Mutating a minibinder against Helicobacter HypA

The target was the hydrogenase maturation factor HypA from Helicobacter.

Target sequence: MHEFSIVASLIENCERIAKENNAESIFEIYLEIGRRSGVNAALLQRAFEEFKVGSMCDGAKLFIEDVEVEVFCEFCKKQSQVVEICYTKCPLCQNEGVKIVKGTEMLIKRLVME

Starting binder sequence: QLIIVIRDGYKIAIERRDGRVVFRKLGPISREAFERVVEENLSPEERRQAYEFLRENPDFLRAQ

Backbone model:
């Protein structure tokens, strides 16, 4: 399952960060999941509860926040949030020369450890 | 307790030791980004300690 692979990488990254900072246990993981990331938050949460067992994240709680899409408009030269189904138009000027700059990734926002 | 805050363009560690809050940069951070970290992640008492930390460590944000 796509989410199993993502969770394995998440835990590996969290453990690497903890080791770099001489921590032994991770207690909280805060994630941002972009609306166009392709990641299902409910499935990720379930996979996390299974994969964390025996890792540094064994006792950790996972907090997930959905992140809206943001685009940069080449006409306006501005970055804007898009909450619509269609992400190809600038919400300010309606020009179709936009690039998605936020909302396509899953990112670790905050880790709490000891 | 250690808190690692990761954002686009910066990473910072917040440590709680002996009832005090101490910061350690894990990369470059601007004053504006540091203030957001303080606002978003700390209690009112800890925010006061954050600004005391800056006074005690005047070079912390240097070259930002």

All structures and binding effects here were computed rather than measured, and would need experiments to confirm them.

The first design carried Q1Y/R7K. The binder's Q1 lay against the target's V112 and E114, while R7, on its first strand, lay against the target's K109. This pair greatly worsened predicted binding. The variant could not be placed reliably on the target, so no contacts explained the loss, and neither mutation could be blamed alone. The starting binder remained the incumbent.

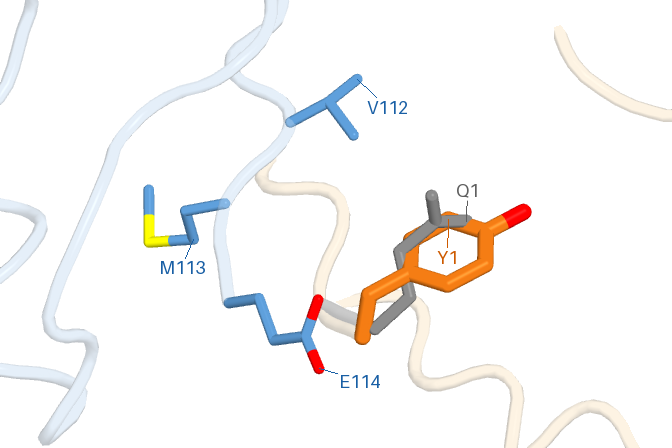
Q1Y beside the target's V112, M113 and E114, with the old side chain gray, the new one orange and target residues blue. Here and below, any dashes link polar atoms that lie close in one sampled model; only those that persist from model to model count as bonds in the text.

Next, R7G removed the side chain that had rested on the target's K109. It appeared beneficial to predicted binding, and this design became the incumbent. The glycine only grazed K109. Taking a positive charge away from a lysine may have helped, as may glycine's freer backbone.

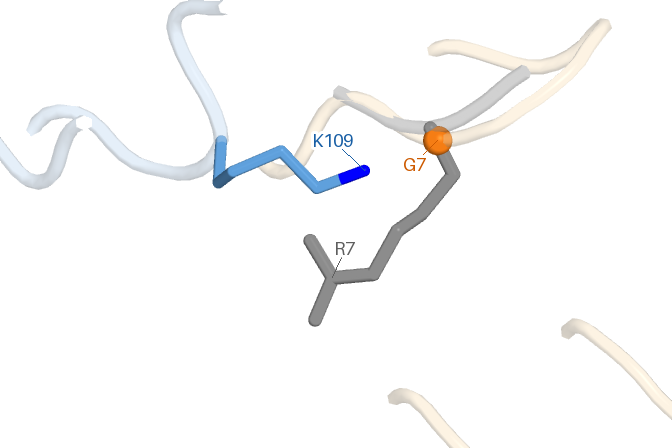
R7G beside the target's K109.

I3V/I6V shortened two isoleucines on the binder's first strand. I3 had touched the target's R110 and V112, while I6 had touched its I108 and made a backbone hydrogen bond with K109. In silico, affinity declined relative to the incumbent. V3 kept the same partners, and V6 kept the backbone bond but leaned on K109 instead of I108. Losing that hydrophobic contact was a plausible cause, though the mutations were not separated.

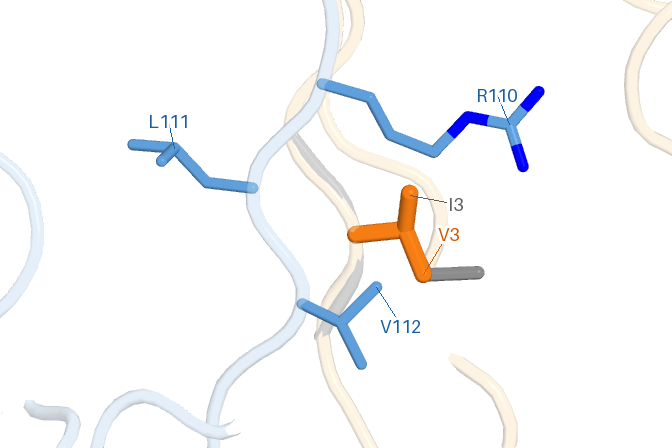
I3V with the target's R110, L111 and V112.

In L2Q/L61F, the binder's L2 had nestled against the target's N21 and M113, pairing backbones with M113, while L61, in a loop, had no lasting target contact. When the pair was introduced, the modelled complex was tighter, and both mutations joined R7G in the incumbent. Q2 kept the pairing and hydrogen-bonded to the backbone of N21, while F61 stayed off the interface. A polar side chain satisfying the target's backbone seemed the likelier explanation, but an indirect effect of F61 remained possible.

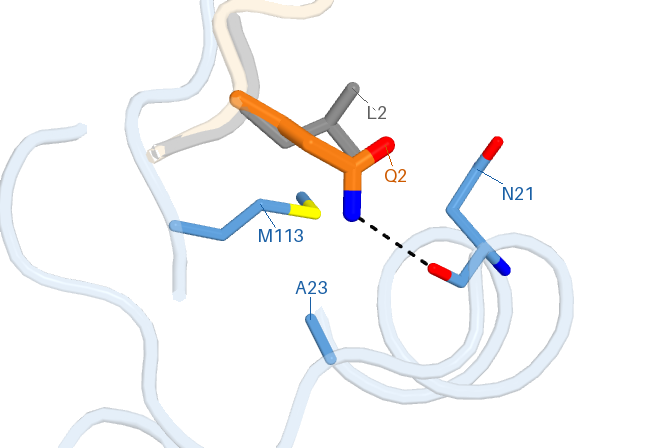
L2Q among the target's N21, A23 and M113.

D8P/N41L altered a binder loop residue with no regular partner on the target, and a helix residue that only brushed the target's R110. The change was about neutral for predicted binding and was not kept. P8 remained unengaged, while the binder's L41 and V5 both settled against R110. Extra contact with that arginine seemed to offer little, unless the proline offset it.

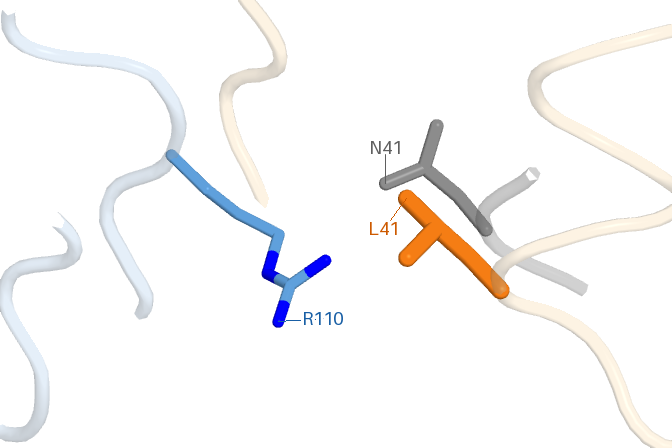
N41L next to the target's R110.

Now consider I4F. The binder's I4, in the middle of the first strand, sat against the target's I17 and M113 and shared a backbone hydrogen bond with its L111. Phenylalanine worsened predicted binding. It kept those contacts and also reached the target's N21, while the binder's Q2 came against M113. The contacts alone did not explain the loss, but the ring may have fitted less comfortably between the target's helix and strand.

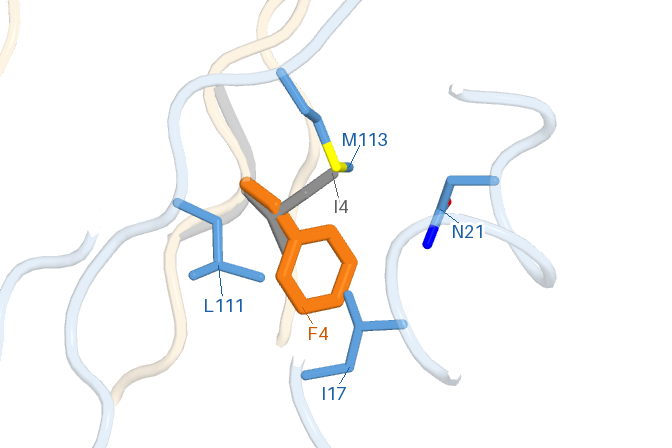
I4F among the target's I17, N21, L111 and M113.

I12L changed a residue on the binder's second strand that had no persistent contact with the target. It appeared inconsequential for predicted binding, and the incumbent stayed. The leucine did not engage the target either, consistent with a conservative swap outside the interface.

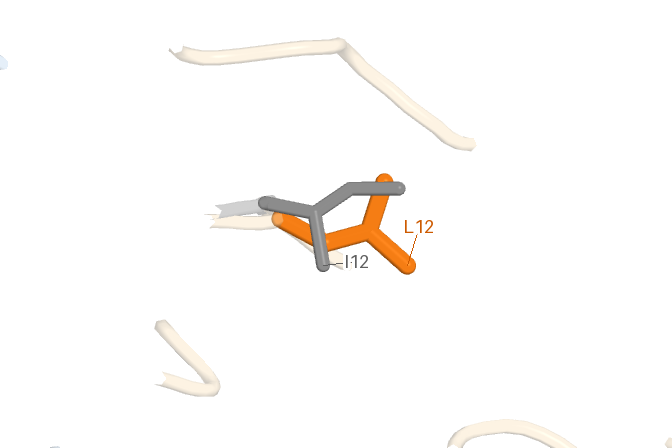
I12L, with no target residue near enough to be drawn.

I4M put methionine in place of the isoleucine resting on the target's I17 and M113. In silico, affinity fell below the incumbent's. M4 kept both partners and the backbone bond to the target's L111, and the binder's Q2 again touched M113. As with phenylalanine, hydrophobicity seemed insufficient. Isoleucine's compact, beta-branched shape, which suits strands, may have mattered.

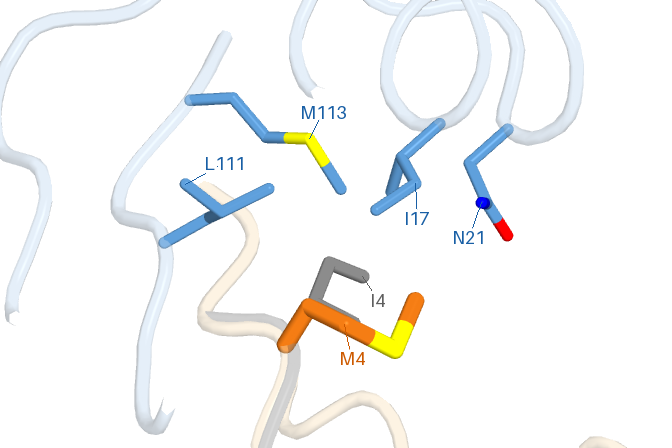
I4M with the target's I17, N21, L111 and M113.

G7A added a methyl group to the binder glycine that skimmed the target's K109. When it was introduced, the modelled complex was far weaker. A7 only brushed the target's K109 and R110, but the binder shifted. Its Y10 met the target's I17, its Q1 left the target's V112, and its Q2 lost the bonds to the target's N21 and M113. Since arginine had been compatible with the original placement, size alone was a poor explanation. Glycine perhaps allowed a backbone shape that both other residues resisted.

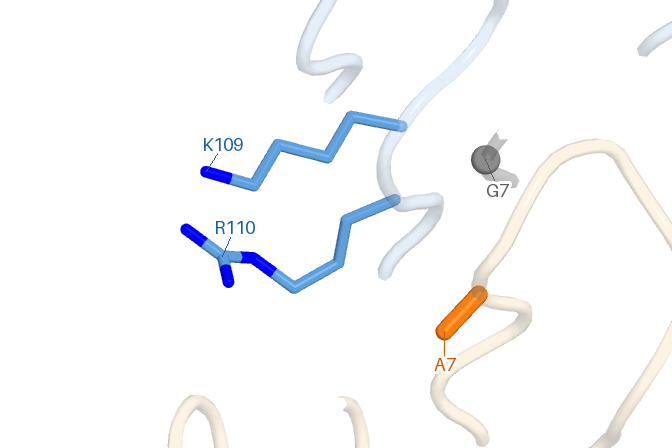
G7A near the target's K109 and R110, with the old binder laid onto the new pose.

K11A/N41L replaced a second-strand lysine lying near the target's similarly charged R16, along with the asparagine that grazed its R110. The change was roughly neutral for computed binding and was not carried forward. A11 made no regular contact, and L41 again rested on R110. The repulsion may have been mild, as is common between flexible charges in water.

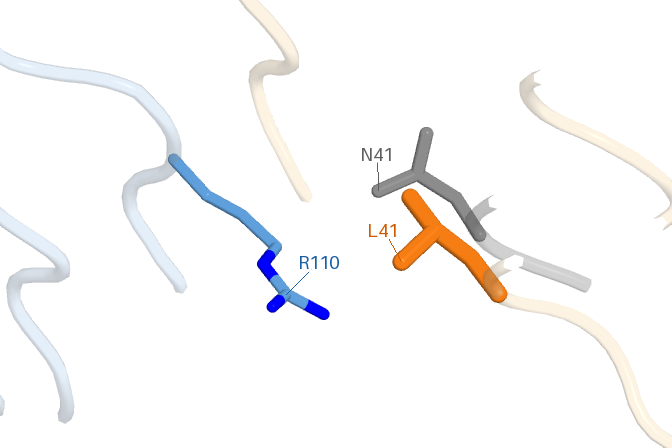
N41L beside the target's R110.

Consider next R24H, on the binder's third strand, where arginine had hydrogen-bonded to the target's N21. This mutation worsened predicted binding. H24 made no lasting contact, and a new one between the binder's I4 and the target's L111 did not compensate. Histidine can form hydrogen bonds, but it probably lacked the reach.

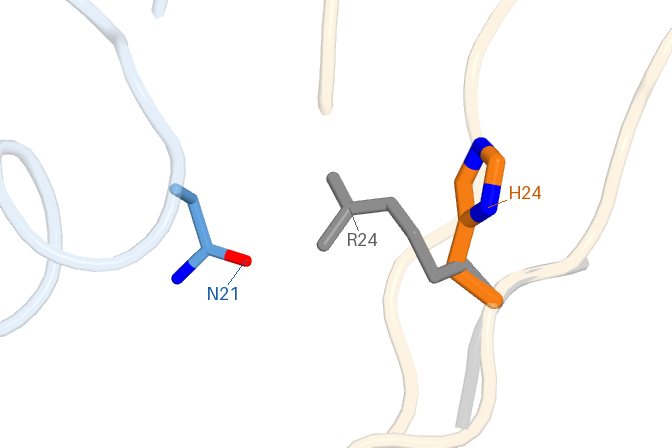
R24H with the target's N21.

Q2K/L26Y changed two binder neighbours of the target's N21. Q2 had bonded to the backbones of N21 and M113, and L26, in a loop, had leaned on N21. The pair appeared detrimental to predicted binding. Yet K2 kept both bonds and pressed against N21, Y26 hydrogen-bonded to N21, and the binder's K11 was no longer near the target's R16. These contacts did not account for the decline.

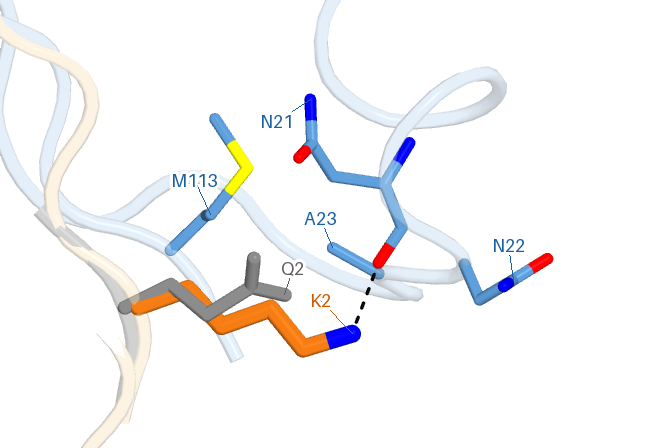
Q2K among the target's N21, N22, A23 and M113.

I4H/I6F replaced the isoleucines that touched the target's I17, M113 and I108 and paired with the backbones of its L111 and K109. In silico, affinity dropped far below the incumbent's. Both backbone pairings vanished. H4 instead hydrogen-bonded to the target's R110 and touched its V112, while F6 lay on R110. The two rings, one of them polar, probably could not be accommodated together where the isoleucines had sat.

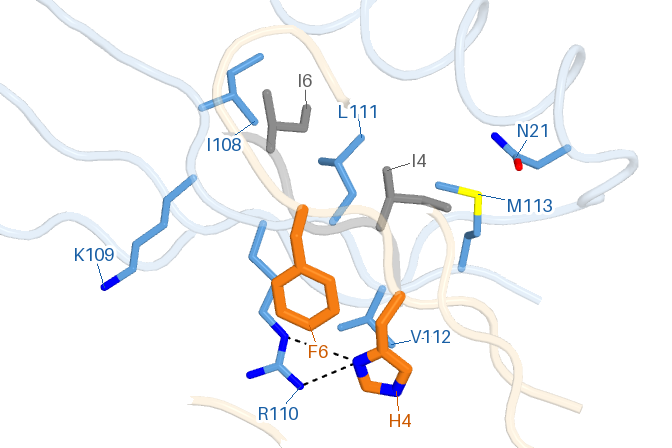
I4H/I6F with the target's N21 and its strand from I108 to M113.

I6G/L26E removed the side chain that met the target's I108 and put a charge in place of the leucine beside its N21. With both introduced, the complex was predicted to be far weaker, and no dependable binding arrangement emerged. Glycine may have cost both hydrophobic contact and strand stability, although the glutamate could also have contributed.

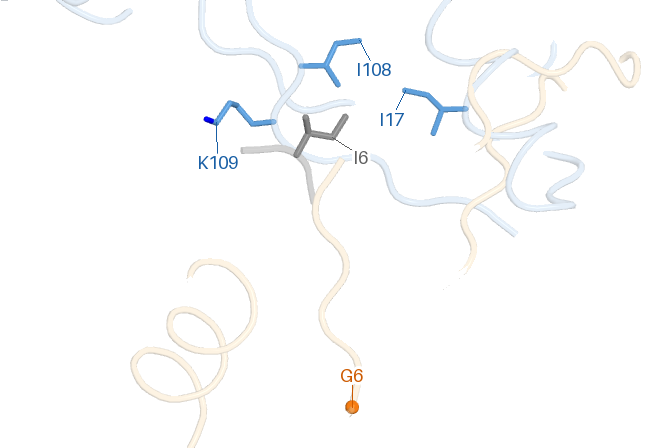
I6G near the target's I17, I108 and K109, with the variant laid onto the earlier design's pose.

I4M/I6A exchanged the isoleucine against the target's I17 and M113 and trimmed the one against its I108. The change hurt predicted binding badly, leaving the binder's placement uncertain. Because I4M alone had done less harm, the small alanine probably added to the damage, in keeping with a need to reach I108.

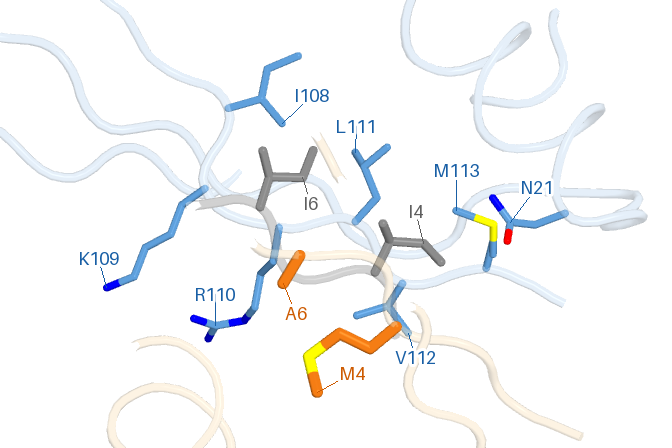
I4M/I6A with the target's N21 and residues I108 to M113.

Then consider V5R, between those two binder isoleucines, where valine had only lightly touched the target's K109. It greatly worsened predicted binding, and the model found no convincing placement. A long, positive side chain may have been repelled by the target's K109 and R110, or may have disturbed the binder's own fold.

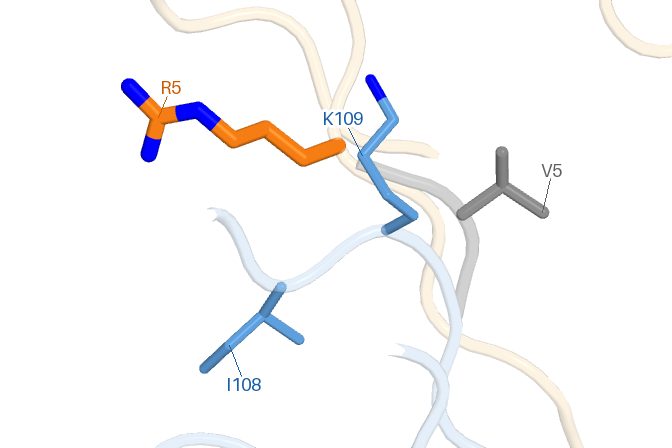
V5R near the target's I108 and K109, with the variant laid onto the earlier design's pose.

I4V/R24G shortened the side chain on the target's I17 and M113 and removed the arginine bonded to its N21. The pair appeared strongly detrimental to predicted binding. V4 retained isoleucine's partners, including the target's L111 backbone, but G24 lost N21. The missing bond echoed R24H, while a looser fit from valine or a floppier third strand might have explained the larger loss.

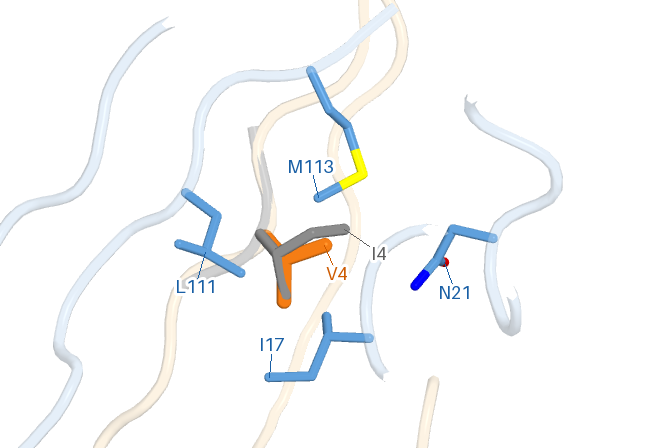
I4V among the target's I17, N21, L111 and M113.

I3R/N41Q changed two binder neighbours of the target's R110, which I3 had rested on and N41 had grazed. In silico, affinity declined steeply relative to the incumbent. R3 met the target's F27 and V112 and formed a salt bridge with its E114, while Q41 hydrogen-bonded to its E28. The binder had slid, so that I4 rather than Q2 paired with the target's M113, and Q1 and Q2 lost their holds on the target's V112 and N21. Arginine may have been pushed from R110 toward E114, pulling the strand out of register.

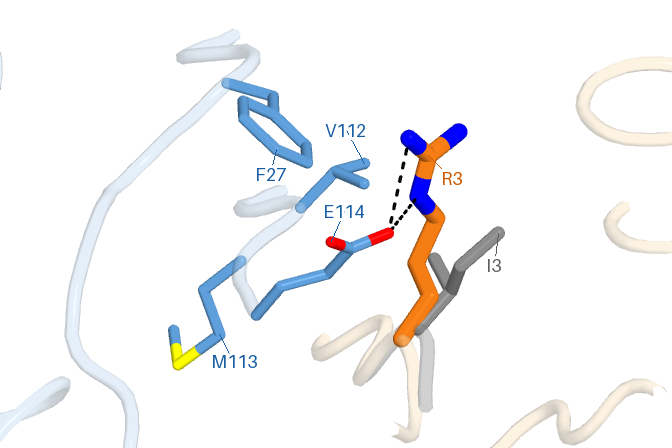
I3R with the target's F27, V112, M113 and E114, and the old binder laid onto the new pose.

The best design overall was therefore L2Q/R7G/L61F. It was predicted to bind far better than the starting binder, with a confidently modelled interface.

Final binder sequence: QQIIVIGDGYKIAIERRDGRVVFRKLGPISREAFERVVEENLSPEERRQAYEFLRENPDFFRAQ

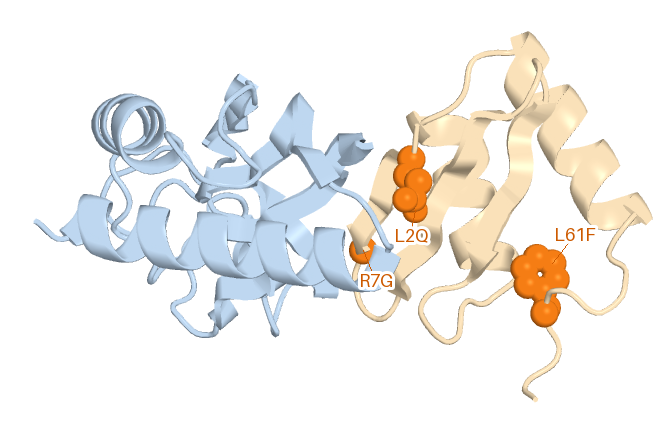
The whole final complex, with the target pale blue, the binder pale orange and side chains that differ from the start as orange spheres.

Taken together, the predictions favored a binder strand running along the target's I108 to M113, with binder positions 2, 4 and 6 pairing with the backbones of M113, L111 and K109. They favored isoleucine at 4, against the target's I17 and M113, and at 6, against its I108, although position 6 was only changed alongside other mutations. Around the target's N21, the preferred set was glutamine at 2, a long hydrogen-bond donor such as arginine at 24, and leucine at 26. Aliphatic residues at 3 and 5 and glycine at 7 completed the strand.

The predictions argued against rings or shorter side chains at 4 and 6, methionine at 4, even a methyl group at 7, and positive charges on the binder strand near the target's K109 and R110. They favored preserving the strand's register and fit over simply adding contacts.